Designing a minibinder against a Spirochaetia NusG-like protein

A leucine just short of the target's C-terminus marked the middle of this site, with hydrophobic side chains from two binder helices gathered around it. The target was a NusG-like N-terminal domain-containing protein from Spirochaetia, and the binder was a helical miniprotein of 91 residues.

Target sequence: MDTQPRTAFVAEKLPILTWPRTAFFYSDSMHQSNLELIQDHLDVDQARERLQEHNDPEIKDWFALYTKARAEKKLGLALSRLGIENYLPLISEKRQWSDRTKVIETPLLKSYIFVHINYIREKVRALQAAGTVHMVRAEGQAVVILPQMIENIRLLVNHAESIRVDPYEGFIEGTPIRVRSGPLKGLTGLVNKVNSRNTVYVVLKSIGHVMSATLDPMDLELEDL

Starting binder: SKPVRVFRGFLNILKFFDDKEDKKEFMERFFKKLEKKLEDVKENDPRYDKELAQYIIEYVKELQKLLEEGKVDEVDKKLPKLAELVVELFG

The two are predicted to dock like this:
């Protein structure tokens, strides 16, 4: 048995996690630095404390907005016109229509867009923008998305050769890693071998999605001894 | 400890290699780093058993020689022993 002097936490300390359906990747073997590799948002108490800091108008954080169906691009434009920094991940898709093929840009994460705002000063404007349904919350608290997760999405969208998005409906087994080199340098996530392919998973628990792509294991991080 | 954690990470990443030449290269990179750490510990860190550090250095050099001979599978079989030695030295 691996000794677990490292901080380990059990699922009962995480109020929303159950195994296996809504499982969050936690085990007794997880080290605190490994949590940094997979966490997509602040826990509820951390978010509550962080959002109080938004009394300072220069502080901004990332949040997710849920949008009306097929309103993602229009909402992105509306937010930009309001001066609100936003990120809508898009992926190119080929669509066959009768006797022709078109290439279109489609939201990678359907019905979601990310906004970088001062919560106190900008929340109402973001919520009132045409196409917004609500801001993503957990236990009544707006979810604060970690900057590393936004970067992970950007890396996958811009550099992954293939990318898949699936509902997060269960346990994802893997080794927490950071990509040290190659086109996905800086990416964090869970790695496992699936169907003879090395697959990295970026779990967006806050919005119920998981992104996956293949990677070259030669690019994985070896921490200095 | 950090060296033990890093060694465990190395073993975990090795599981993802299908190509033996890539696996060999990854092992070579790690063994070079481990040898450097062990030499530093042996010469400069009084917390650790210098004779055990020297023994592990010689073991790592044996593994490096096997890698030069292309015997990746033999090295793989010897990694559990190396792990035990690293844990014994670094705790």
């Amino acid at each position: 048995m691996d000794t677990q002097p490292r901080t380990a936490f059990v699922a009962e300390k995480l109020p929303i996690l159950t195994w296996p359906r809504t499982a969050f990747f936690y085990s007794d073997s997880m080290h605190q630095s490994n949590l940094e590799l997979i966490q997509d948002h602040l826990d509820v108490d951390q978010a509550r404390e962080r959002l109080q800091e938004h009394n300072d108008p220069e502080i901004k954080d990332w949040f997710a907005l849920y949008t009306k169906a097929r309103a993602e691009k229009k909402l992105g434009l509306a937010l930009s016109r309001l001066g609100i920094e936003n990120y809508l991940p898009l992926i190119s898709e080929k669509r066959q229509w009768s006797d022709r093929t078109k290439v279109i840009e489609t939201p990678l994460l359907k019905s979601y867009i990310f906004v970088h705002i001062n919560y106190i000063r900008e929340k109402v404007r973001a919520l009132q923008a045409a196409g917004t349904v609500h801001m993503v919350r957990a236990e009544g608290q707006a979810v604060v998305i970690l900057p590393q997760m936004i970067e992970n999405i950007r890396l996958l969208v811009n550099h992954a050769e293939s990318i898949r998005v699936d509902p997060y409906e269960g346990f994802i087994e893997g080794t927490p890693i950071r990509v040290r080199s190659g086109p996905l340098k800086g990416l964090t996530g869970l790695v496992n071998k699936v169907n003879s392919r090395n697959t990295v998973y970026v779990v967006l628990k806050s919005i119920g999605h998981v992104m996956s792509a293949t990677l070259d294991p030669m690019d994985l991080e070896l921490e200095d001894l | 400890s950090k060296p033990v954690r890093v060694f465990r990470g190395f073993l975990n990443i090795l599981k993802f290699f299908d190509d033996k030449e890539d696996k060999k290269e990854f092992m070579e990179r790690f063994f070079k780093k481990l040898e450097k750490k062990l030499e530093d510990v042996k010469e400069n860190d009084p917390r650790y058993d210098k004779e055990l550090a020297q023994y592990i250095i010689e073991y790592v050099k044996e593994l490096q020689k096997l890698l030069e001979e292309g015997k990746v599978d033999e090295v793989d079989k010897k990694l559990p022993k190396l792990a035990e030695l690293v844990v014994e030295l670094f705790g």

All structures and changes in binding came from a computer model, and none was measured at the bench.

That leucine, L222, initially met binder F10 and I13 from helix 1 and F26 and F30 from helix 2. Binder F16 and F17 lay around target P217, while binder R5 and D18 formed salt bridges with target E223 and K193, respectively. Each mutant was made by editing the template, meaning the best binder so far, and was judged against it.

1. K2F, at the start of helix 1, made the design less likely to bind, by the model. The lysine had rested against target E223 and hydrogen-bonded to the backbone of target D224, whereas the mutant could not be placed with confidence. A phenyl ring cannot donate that bond and probably suited this acidic stretch poorly. The template kept K2.

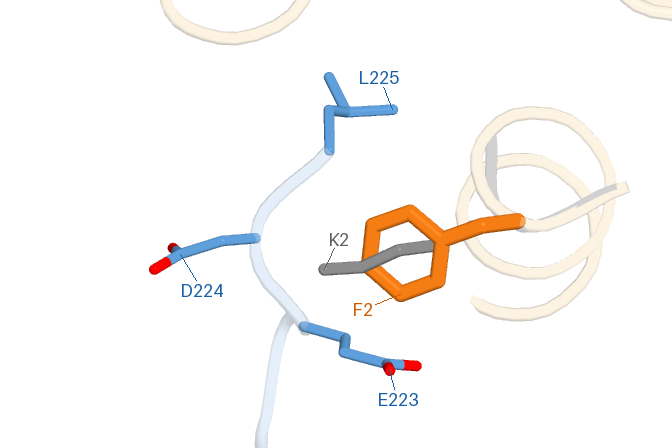
K2F overlaid on the earlier pose beside target E223, D224 and L225, with the old side chain gray, the new one orange and target residues blue. Only one of the repeated predictions is pictured each time, with dashes for its possible hydrogen bonds; the text counts only contacts that most of the models share.

2. With D22L in helix 2, the model judged binding less likely. The aspartate had leaned on target M218, and although leucine might seem a natural partner for methionine, no dependable complex emerged. The position may prefer a polar or acidic side chain, and the edit was dropped.

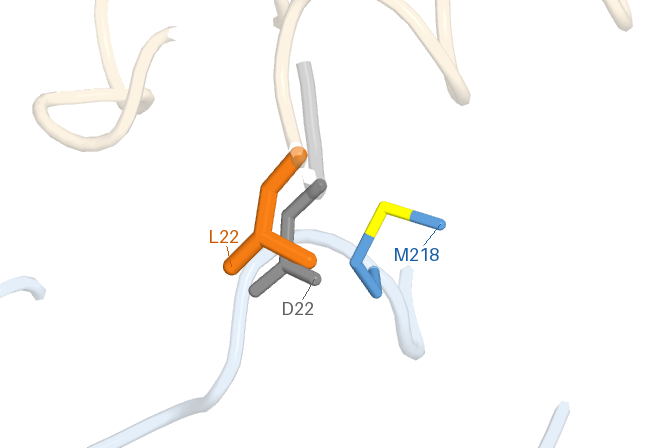
D22L next to target M218.

3. The helix 2 pair D22E and F26W gave a mutant more likely to bind, by the model. Binder E22 still touched target M218, despite lying near the like charge of target D216. The ring at position 26 traded target M218 for L220 and held on to L222, and as the binder resettled, its K2 and F30 reached target L225. The broader indole may have covered the leucines better, but neither edit was tried alone. Both entered the template.

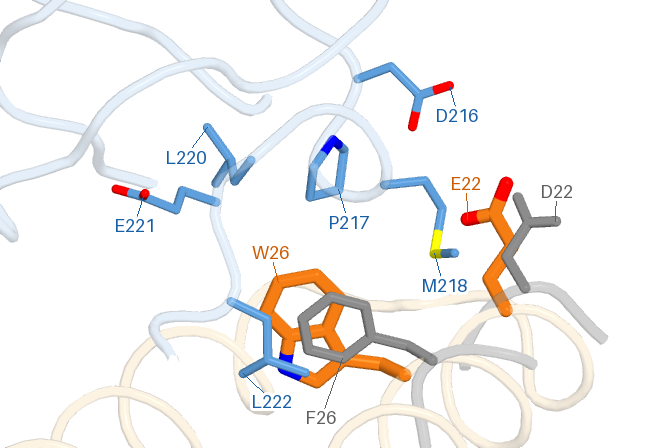
D22E and F26W among target D216, M218, L220 and L222.

4. G9N, in helix 1, raised the modelled likelihood of binding. Glycine had made no lasting contact, and asparagine only grazed target T175 and P176. However, the binder moved so that its R8 met target F24, its N12 met target T175 and its I13 met target I177. The benefit plausibly came from this wider engagement of helix 1, and N9 was carried forward.

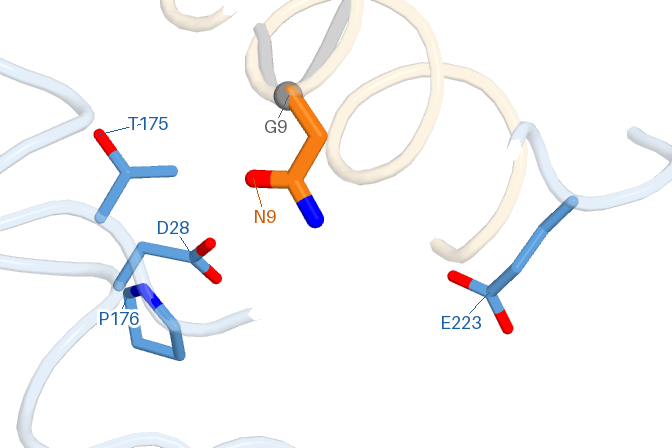
G9N near target T175 and P176, with the old binder overlaid on the new pose.

5. F16Y and F17Y, at the end of helix 1 and in the following loop, left the mutant far less likely to bind, by the model. Binder F16 had nestled against target V191, N192, K193, N198 and P217, and binder F17 against target P217 and M218. With two tyrosines, the model found no convincing arrangement. Burying hydroxyl groups without partners is costly and may explain this, though the blame could not be assigned to either position. Both edits were discarded.

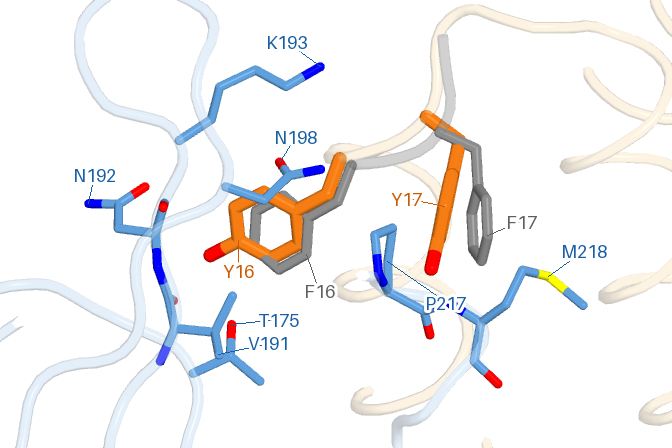
F16Y and F17Y overlaid on the earlier pose, by target V191, N192, K193, N198, P217 and M218.

6. After R8K in helix 1, predicted binding was about as likely as before. Arginine had lain against target F24 and F25 and hydrogen-bonded to the F24 backbone. Lysine lost that bond and, in an altered pose, touched target F24 and M30. The bond thus appeared dispensable, but with nothing gained the template retained R8.

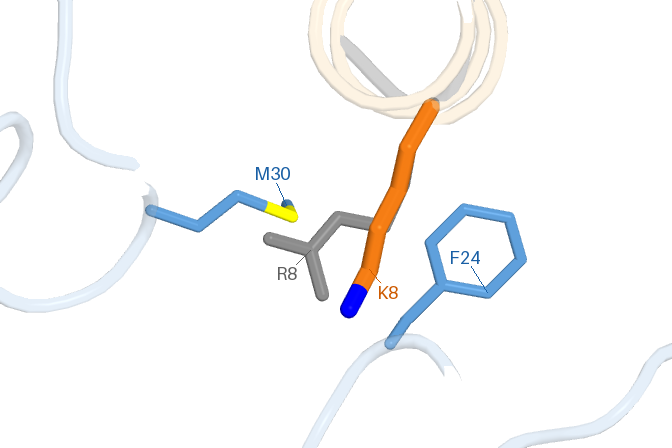
R8K with target F24 and M30, the old binder overlaid on the new pose.

7. The model rated K2D with L11F, both in helix 1, less likely to bind. Aspartate gave up the lysine's hydrogen bond to target D224 and its contact with target L225, while phenylalanine lost the leucine's contact with target R21. Binder N12 and I13 also parted from target T175 and I177, although binder F16 picked up T175. Repulsion between D2 and the target's acidic tail was a plausible cause, but L11F may have contributed. Neither was kept.

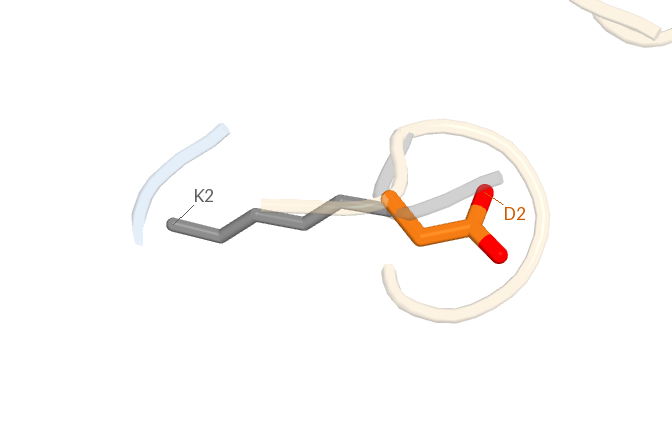
K2D with the old binder overlaid on the new pose and no target residue near enough to draw.

8. E88V, in helix 4, made no real difference to the computed likelihood of binding. Glutamate had only brushed target Q4, and valine found no regular partner, suggesting a peripheral position. The template stayed as it was.

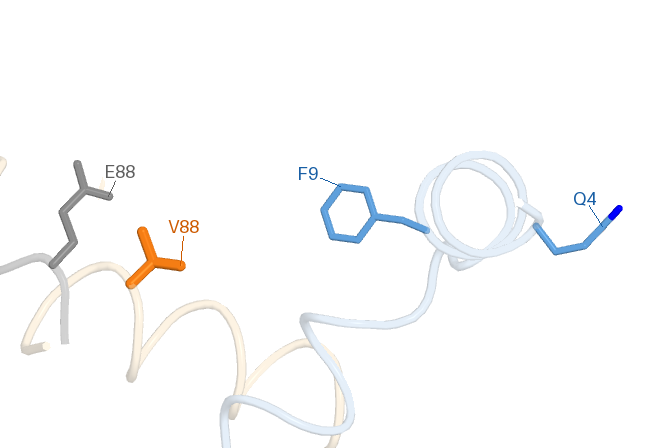
E88V with target Q4 and F9.

9. The R8S mutant was about as likely to bind as the template, by the model. Serine kept none of arginine's contacts with target F24 and F25. Together with the lysine result, this implied that position 8 contributed little, however well connected it looked. R8 remained.

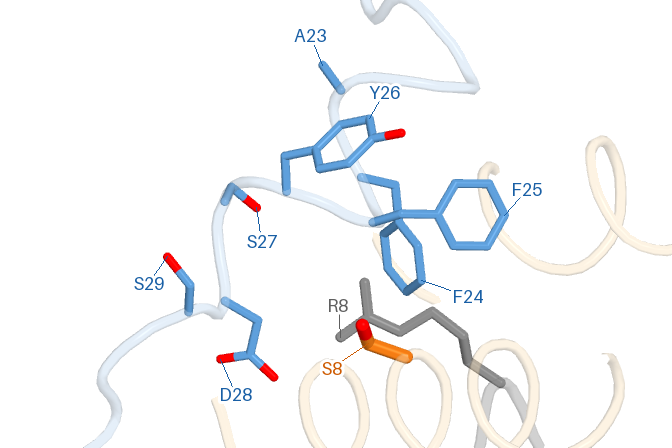
R8S facing the target stretch from A23 to S29, including F24 and F25.

10. V87Y, in helix 4, left the predicted chance of binding essentially unchanged. Valine had been just within reach of target F24, yet tyrosine formed no persistent contact once the binder adjusted. Placing one aromatic ring near another did not ensure stacking, and the edit was set aside.

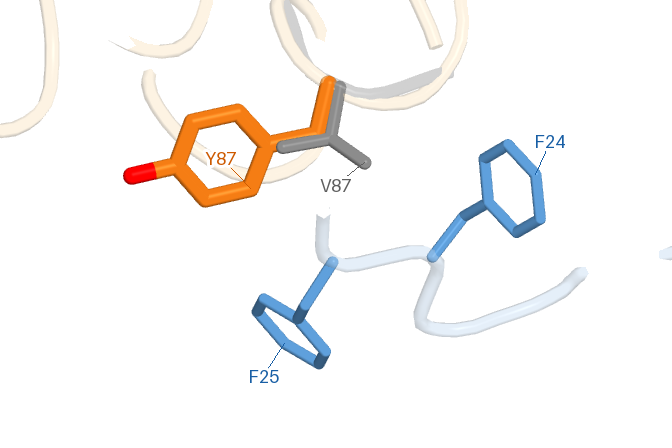
V87Y near target F24 and F25, with the old binder overlaid on the new pose.

11. Binding became less likely, by the model, with F10L in helix 1. Phenylalanine had pressed against target L222, which the shorter leucine scarcely reached. A new contact between binder F16 and target T175 evidently did not compensate. Reach seemed to matter here as well as hydrophobicity, and the template kept F10.

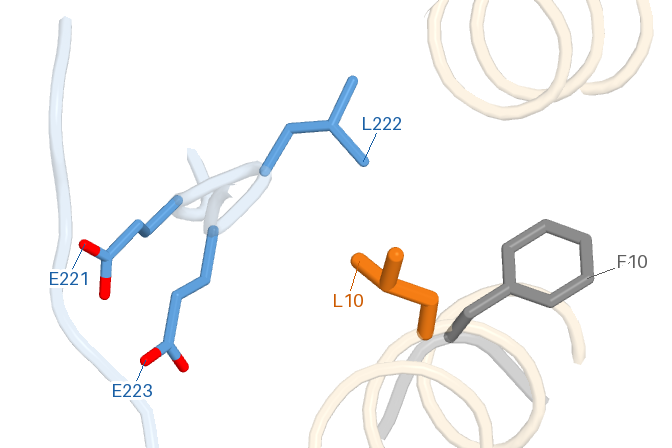
F10L beside target E221, L222 and E223.

12. P3F, early in helix 1, lowered the modelled likelihood of binding. Phenylalanine made fuller contact with target L225 than proline had, but binder K2 lost its own hold on that residue. The ring may simply have displaced a useful neighbour, or proline may have helped start the helix. P3 stayed.

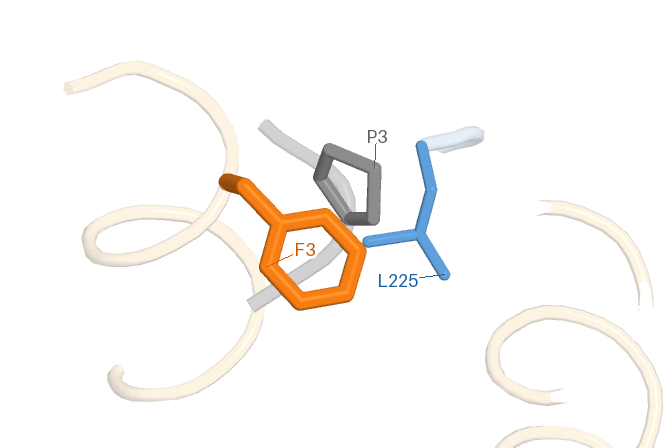
P3F next to target L225.

13. F16L, at the end of helix 1, produced a design that the model found more likely to bind. Leucine preserved the contacts with target V191, N192, K193, N198 and P217, along with the backbone hydrogen bond to N198. Its backbone also bonded to target K193, and binder N9 settled against target T175. The smaller side chain perhaps let the helix end sit closer. This mutant became the template.

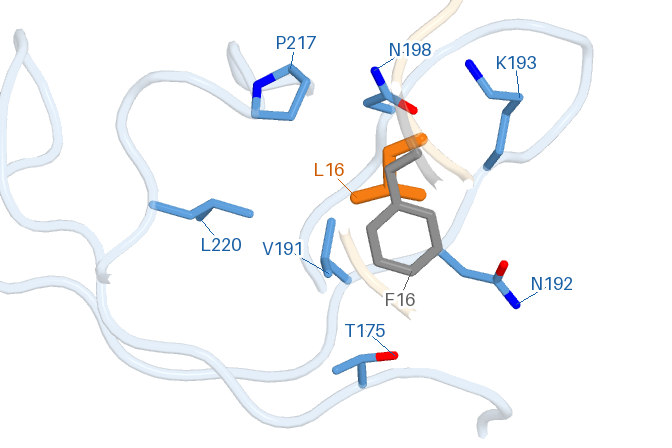
F16L among target T175, V191, N192, K193, N198 and P217.

14. With E22D and E25Y in helix 2, binding was neither clearly more nor less likely, by the model. Both positions touched target M218 before and after. Binder F10 and R29 gained contact with target L222, while binder K2 lost the salt bridge it had by then formed with target E223. These changes may have cancelled out, and neither edit was adopted.

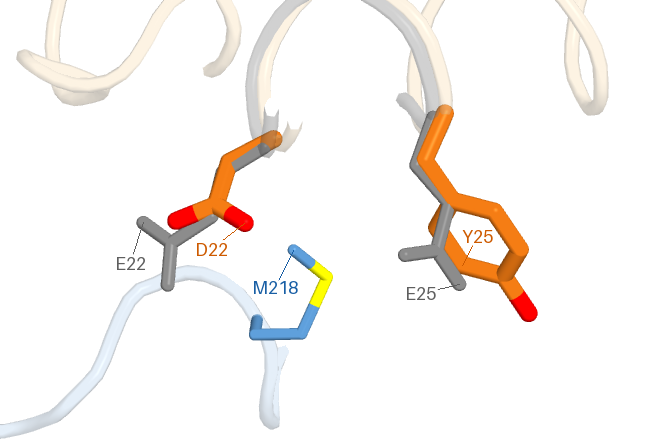
E22D and E25Y around target M218.

15. R5K, in helix 1, kept the computed likelihood of binding about level. Lysine did not maintain arginine's salt bridge to target E223, and binder K2 lost its bridge to the same residue, while binder P3 gained contact with target L225. The salt bridges were apparently worth little, or the new packing offset their loss. R5 was retained.

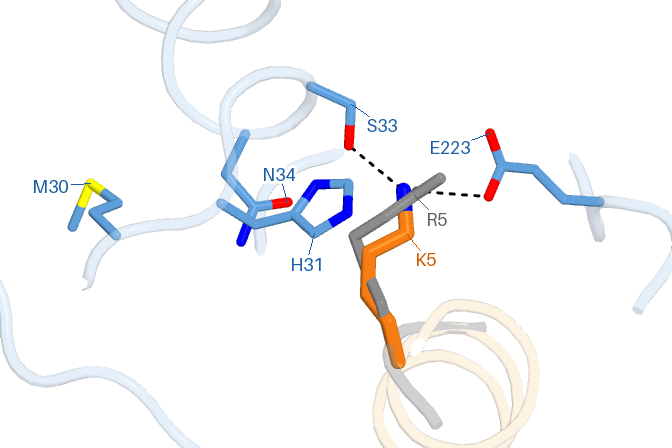
R5K with target M30, H31, S33, N34 and E223.

The best design overall was mutant 13, which carried G9N, F16L, D22E and F26W. By the model, it was far more likely to bind than the starting binder, and its interface was predicted with confidence.

Final binder: SKPVRVFRNFLNILKLFDDKEEKKEWMERFFKKLEKKLEDVKENDPRYDKELAQYIIEYVKELQKLLEEGKVDEVDKKLPKLAELVVELFG

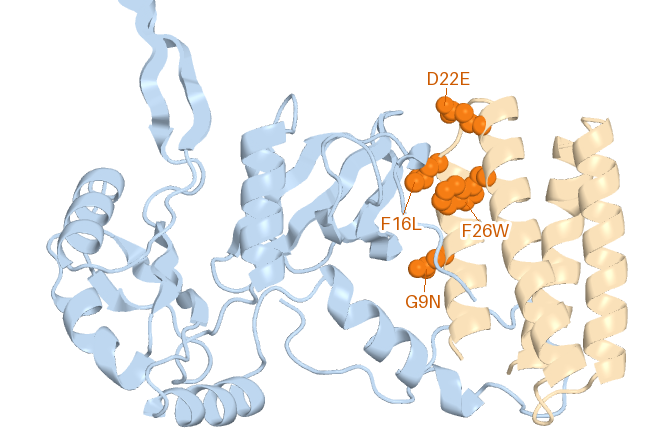
The final complex, with the target pale blue, the binder pale orange and the side chains changed by G9N, F16L, D22E and F26W as orange spheres.

Taken together, the predictions favored hydrophobic cover for target L220, L222 and L225, supplied by binder V6, I13, W26, F30 and L34. They preferred phenylalanine to leucine at binder position 10, although its contact with target L222 did not persist in the final complex. Around target V191 and P217, they favored leucine at binder position 16, with its backbone hydrogen-bonded to the target and F17 alongside. Asparagine served better than glycine at position 9, opposite target T175 and P176. Lysine suited position 2 near the target's acidic tail, and either acid seemed acceptable at position 22.

The predictions argued against paired tyrosines at binder positions 16 and 17, leucine at 22, phenylalanine at 2 or 3, and K2D combined with L11F. They were largely indifferent to the edits tried at positions 5, 8, 87 and 88, even where a hydrogen bond or salt bridge disappeared. What this target appeared to want most was nonpolar side chains of the right size from helices 1 and 2, with polar residues kept around them.